Client: My target is a MarR family transcriptional regulator from Bacteroidota, or possibly one domain of it: MKKEKTVDFHIKWGWHAISRMYNAYAARFGITMAIGYVLLNIDLDEGTPATKIGPLLGMEPRSLVRMLKSLEERGLIRREVDGQDKRFVRIYLTDEGKAKREMAREGVIQFNNMIREKIPLDKLVVFFDVIKDINRLVEEENAKIKAAEHEELPLD

The starting design is a 68-residue minibinder: QSLFSLSPEEKEELREEFFRVYDRYMAVKASGDQSEESRRFKAIARPIIGTLAAAIIANMEHDYFNNQ

Where do they meet?

Consultant: On a helical surface of the target, with hydrophobic V108, I109, L121, L124, V125, V126 and F128 set among charged R105, R116, D122 and D129. The binder's first helix brings F18, F19 and Y22 against V126 and its neighbours, while its second runs past L121, V125 and F128 toward V108. Binder R15, R46 and E61 form salt bridges with target D129, D122 and R116, respectively. Every structure and binding outcome here is computed, not measured.

Client: Does the binder bind the target better with I49Y+A53W?

Consultant: No, it is predicted to bind far worse. Binder I49 rests against target D122, and A53 against L121 and D122. With both replaced, the binder finds no reliable position. Large rings may not fit where the helices approach closely, though either replacement could be responsible.

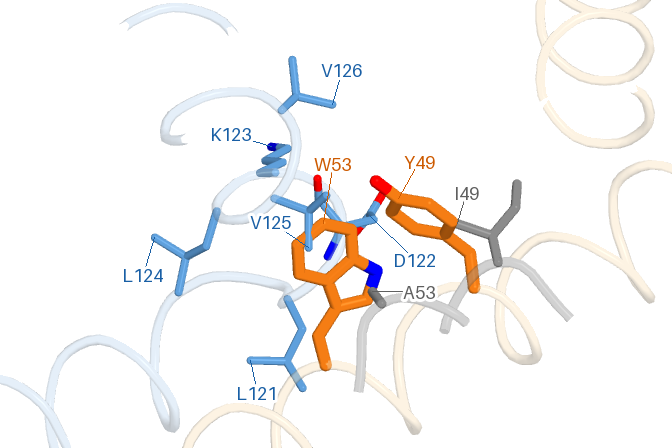
A53W and I49Y overlaid on the earlier pose near target L121, D122 and V125, with old side chains gray, new ones orange and target residues blue. The close-ups each come from a single predicted structure, whose polar contacts are dashed; some don't hold up in repeat predictions, and the text doesn't count them.

Client: Does A53I+E61K bring about stronger binding than the starting design?

Consultant: No, predicted binding weakens sharply, and no dependable complex emerges. Isoleucine adds branched bulk beside target L121 and D122, while lysine puts a positive charge where E61 pairs with target R116. Crowding and repulsion are both plausible.

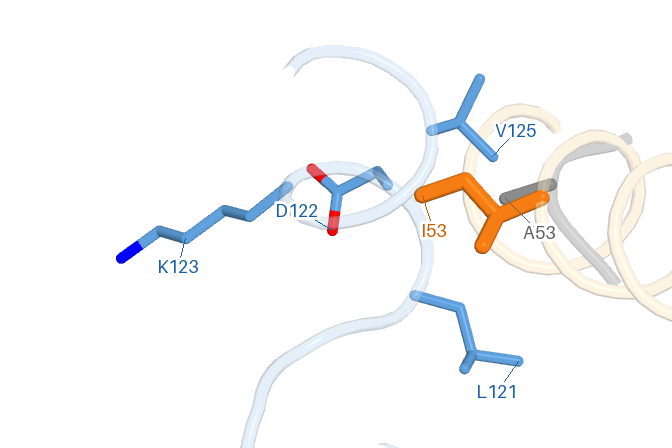
A53I overlaid on the earlier pose near target L121, D122 and V125.

Client: Should I expect I57R+E61Q to boost binding?

Consultant: No, expect a steep decline, with the binder's placement uncertain. Binder I57 lies on target L121 and V125, a greasy surface that probably suits a charged arginine poorly. Glutamine also gives up the salt bridge to R116, so I cannot separate the effects.

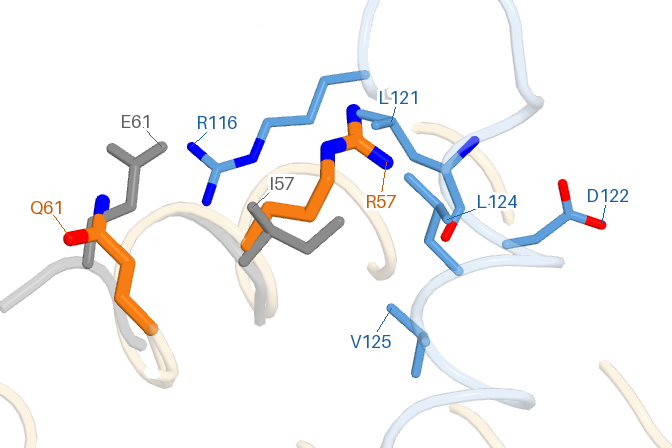
I57R and E61Q overlaid on the earlier pose near target R116, L121 and V125.

Client: Is binding better with E61N+F65L?

Consultant: Yes, the prediction is better. N61 loses the salt bridge to target R116 and makes no lasting contact. Where F65 touches target L40 and V108, L65 nestles against V108 and I109 and makes a backbone hydrogen bond to R105. Leucine may seat this end of the helix more comfortably, though neither replacement is tested alone. Both carry forward in the best design so far.

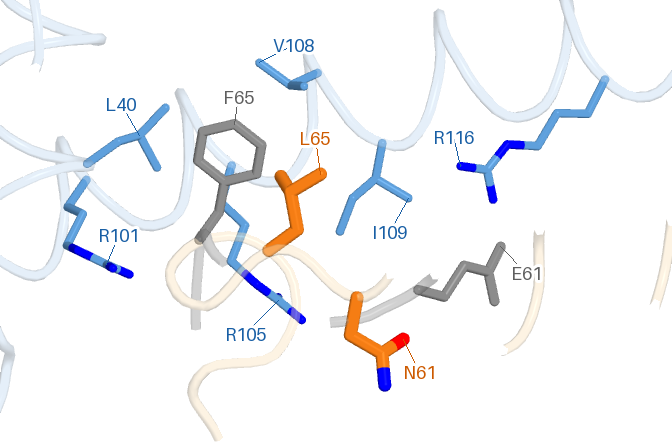
F65L and E61N with target R105, V108, I109 and R116.

Client: Does F18I+Y22F+R46Y give stronger binding than the best design so far?

Consultant: No, modelled binding is much weaker, with no credible binding arrangement. Binder F18 covers target D122, V125 and V126, Y22 meets D122 and V126, and R46 pairs with D122. A ring, a hydroxyl and a charge all disappear around that aspartate, and any of these losses might matter.

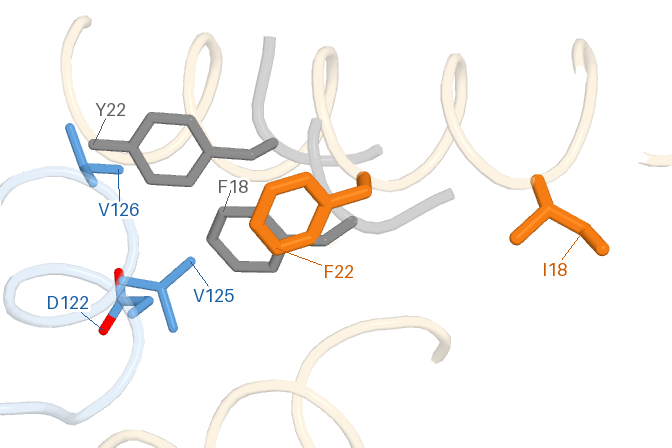
F18I and Y22F overlaid on the earlier pose near target D122, V125 and V126.

Client: Should I expect a boost from F18L+Y22H?

Consultant: No, expect a large drop. The binder again fails to settle, this time with R46 intact. Leucine and histidine are smaller than the residues they replace and may cover target V125 and V126 less well, which suggests the original aromatic pair is useful.

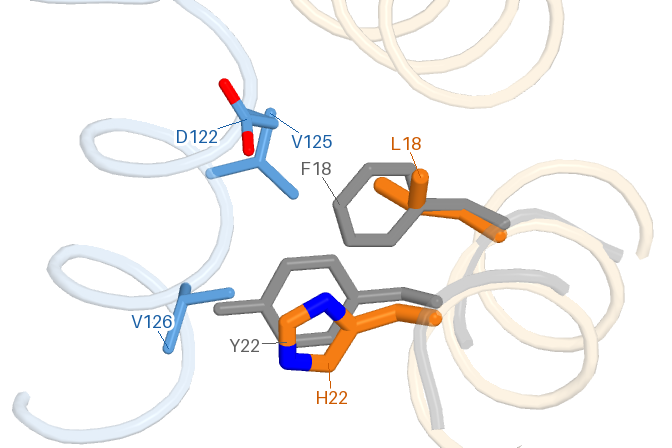
F18L and Y22H overlaid on the earlier pose near target D122, V125 and V126.

Client: Does the design bind better with I57P?

Consultant: No, far worse by prediction, and its position becomes unreliable. In the best design so far, I57 touches target R116, L121 and V125. Proline shrinks that hydrophobic contact and lacks the backbone NH a helix needs, so both packing and helix shape probably suffer.

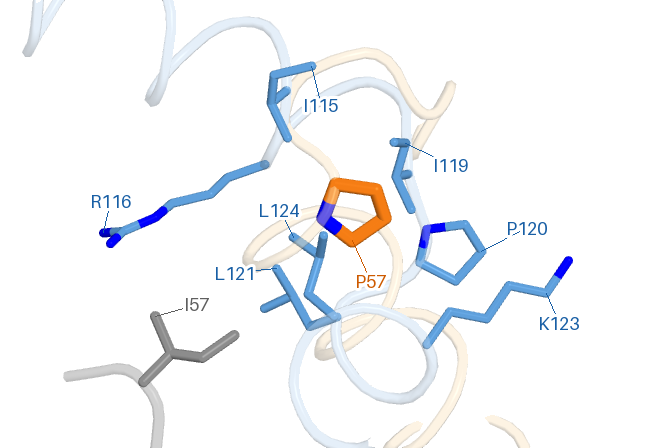
I57P overlaid on the earlier pose near target R116, L121 and L124.

Client: Does R15H strengthen binding?

Consultant: No, computed binding roughly matches the best design so far. The salt bridge to target D129 goes, and the shorter histidine only grazes that residue. This charge pair seems dispensable, but with no gain, R15 stays.

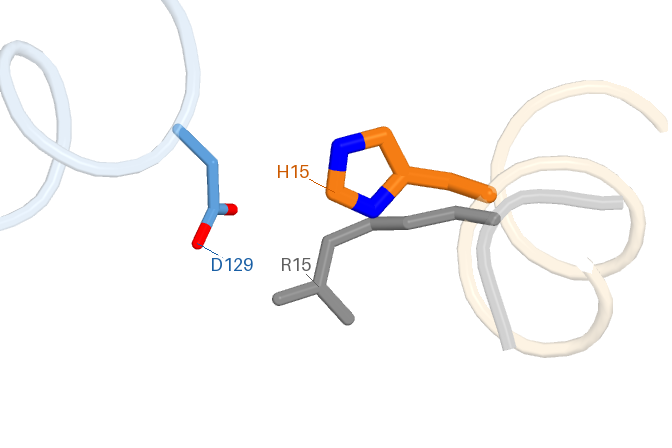
R15H with target D129.

Client: Is Y22F+A53P+Y64I likely to boost binding?

Consultant: No, a severe decline is likely, and no convincing complex forms. Binder Y22 loses its hydroxyl near target D122 and V126, and Y64 loses the ring that leans on target L40. Proline at 53 could distort the helix beside L121 and D122. That is a natural suspect, but it is not isolated.

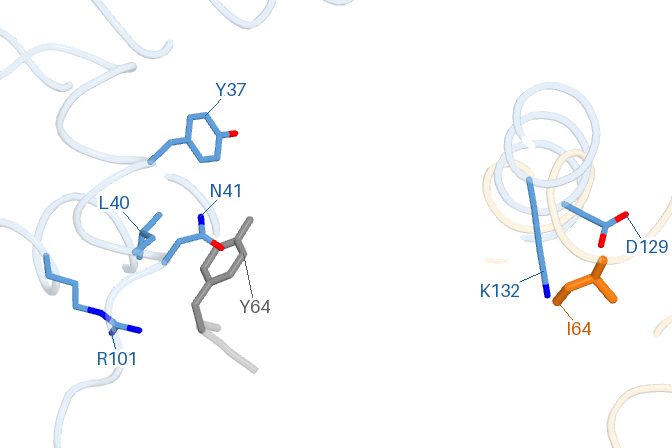
Y64I overlaid on the earlier pose near target Y37, L40 and N41.

Client: Does the binder do better with N67Y?

Consultant: No, predicted binding is about the same. N67, in the binder's tail, just brushes target R101 and R105. Tyrosine lies against L44 and R105 and hydrogen-bonds to E102, yet these added contacts bring no clear benefit, and it is not kept.

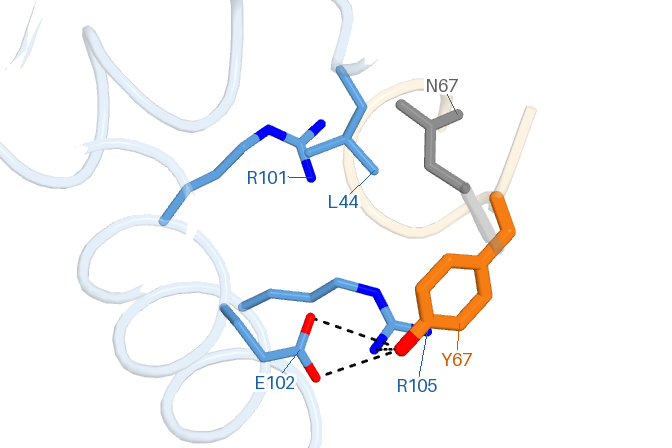
N67Y with target L44, R101, E102 and R105.

Client: Does F19K+M60F lead to stronger binding?

Consultant: No, it weakens greatly in the prediction. F19 sits against target V126 and D129, whereas K19 keeps no stable contact, even with an acid nearby. F60 still meets target F128, as methionine does, and binder E12 gains a salt bridge to target K132. Losing the ring at 19 is the likelier cause, though F60 may contribute.

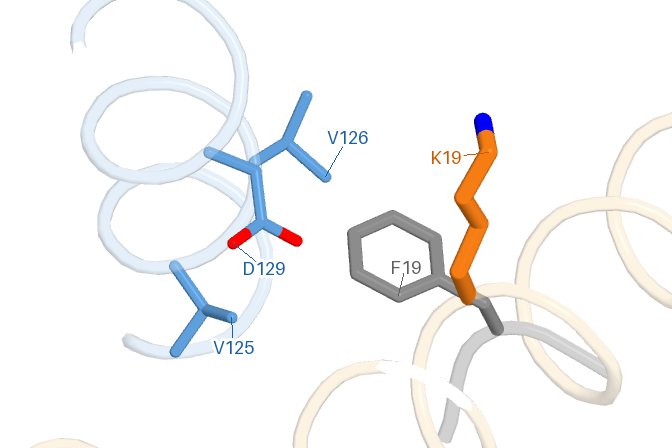
F19K with target V125, V126 and D129.

Client: Should I expect A53I alone to help?

Consultant: No, expect a major decline. This single replacement leaves the binder without a trustworthy placement. Alanine's methyl group apparently fills the space beside target L121 and D122, and a larger side chain would push the helices apart. That fits the designs carrying tryptophan, isoleucine or proline here.

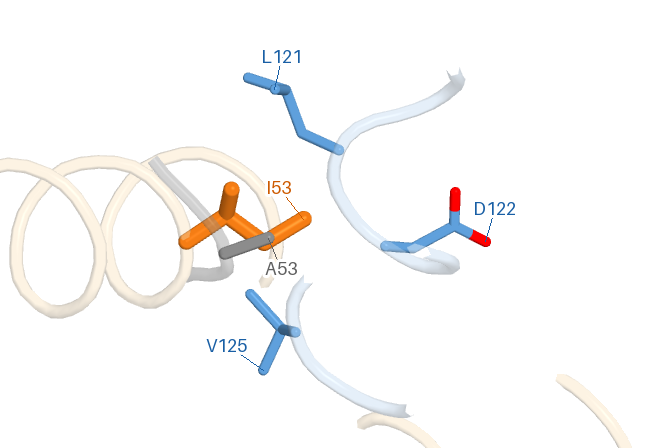
A53I with target L121, D122 and V125.

Client: Is binding better with N59I?

Consultant: Yes, it is predicted to improve. Neither side chain at 59 has a persistent contact with the target. Elsewhere, binder F19 gains target V125, and Y64 takes up the V108 contact that L65 loses. Isoleucine may stabilise or subtly shift the helix, an indirect effect. N59I joins the best design so far.

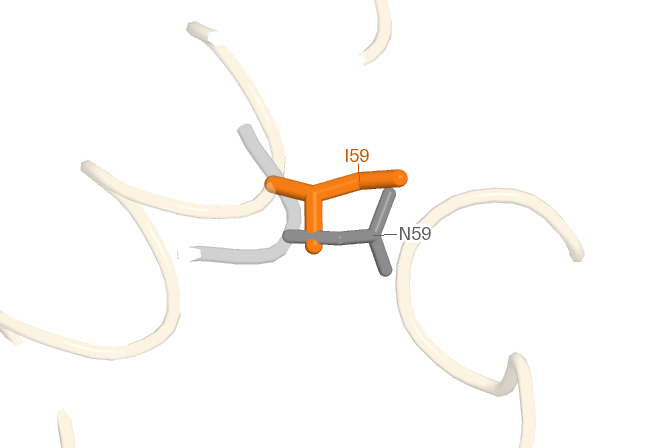
N59I, with no target residue close enough to be drawn.

Client: Does D23N+L52K+N67G bring about stronger binding?

Consultant: Yes, stronger binding is predicted. None of these positions holds a contact with the target before or after, so the contacts do not explain the gain. The binder becomes more positive and its tail potentially more flexible, but no one replacement earns the credit. All carry forward.

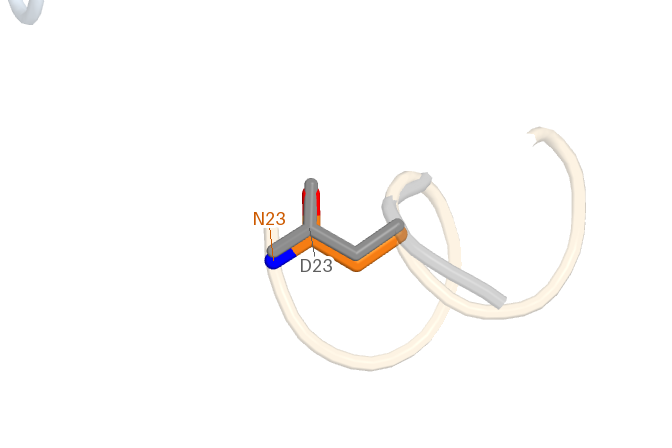
D23N, with no target residue close enough to be drawn.

Client: Should I expect F19W to boost binding?

Consultant: No, expect a decline. Tryptophan keeps target V126 and D129 and adds a hydrogen bond to D129, but it loses phenylalanine's contact with V125. Together with the lysine design, this suggests that a close hydrophobic fit matters more here than a polar partner for the aspartate.

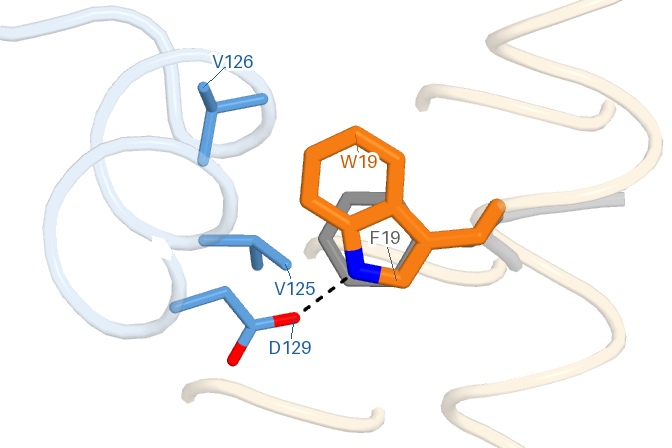
F19W with target V125, V126 and D129.

Client: Does the binder bind better with R15H+I49Y+L65Y?

Consultant: No, far worse in the prediction, with no well-defined complex. R15H is tolerated alone in an earlier design, so suspicion falls on the tyrosines. One replaces I49 against target D122. The other replaces L65, which touches I109 and makes the backbone hydrogen bond to R105. Either ring could crowd its site.

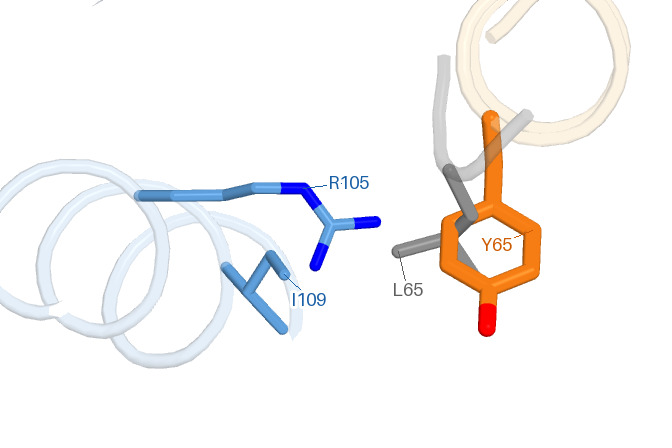
L65Y overlaid on the earlier pose near target R105 and I109.

Client: Does M60L+Y64F make binding stronger?

Consultant: No, modelled binding stays about level. Leucine keeps methionine's contact with target F128, and F64 keeps V108 while also reaching I109. These positions seem to accept similar hydrophobic side chains, but neither replacement is carried forward.

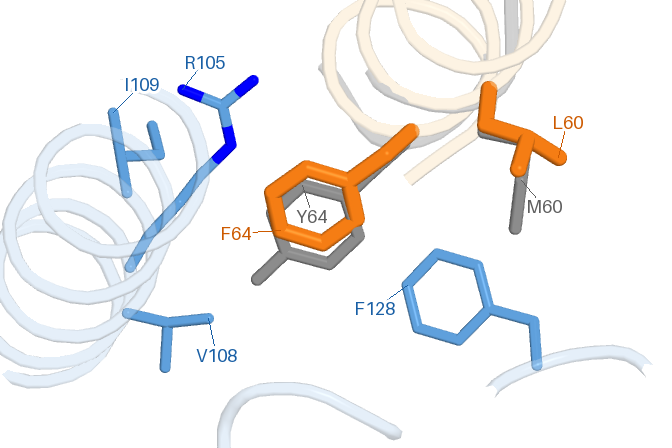
Y64F and M60L with target V108, I109 and F128.

Client: Which design is best overall?

Consultant: The one with D23N+L52K+N59I+E61N+F65L+N67G. It is predicted to bind far better than the start, with a confidently modelled interface: QSLFSLSPEEKEELREEFFRVYNRYMAVKASGDQSEESRRFKAIARPIIGTKAAAIIAIMNHDYLNGQ

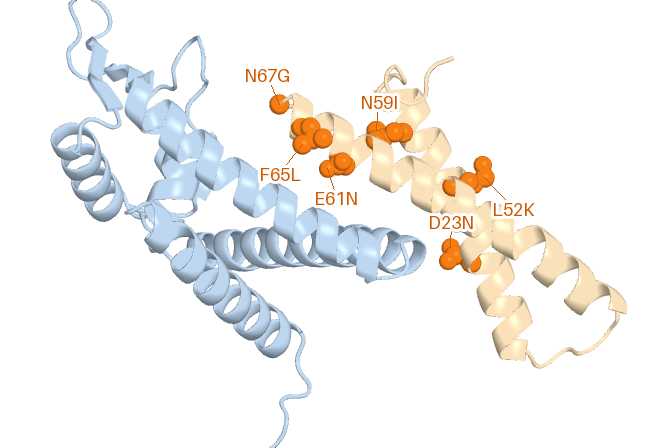
The whole final complex, with the target pale blue, the binder pale orange and side chains that differ from the start as orange spheres.

Client: What does this target want from a binder?

Consultant: The predictions favor hydrophobic coverage of target L121, V125, V126 and F128. On the binder's first helix, that means F18, F19 and Y22, with phenylalanine preferred to tryptophan at 19. On the second, it means a small alanine at 53 and aliphatic I49, I56 and I57, although I56 is never varied and I49 never alone. Methionine or leucine at 60 suits target F128, tyrosine or phenylalanine at 64 suits V108, and L65 meets I109 while its backbone bonds to R105.

Salt bridges appear less important. R15 can lose its pairing with target D129, the R46 bridge is absent from the final model, and neutral N61 ends up hydrogen-bonding to target R116. Positions away from the interface can also improve predicted binding.

The predictions argue against bulk at 53 and proline in the second helix. Less certainly, because these come in combinations, they disfavor charge at 19 or 57, smaller side chains at 18 and 22, and tyrosine at 49 or 65. Extra hydrogen bonds alone do not promise a better prediction.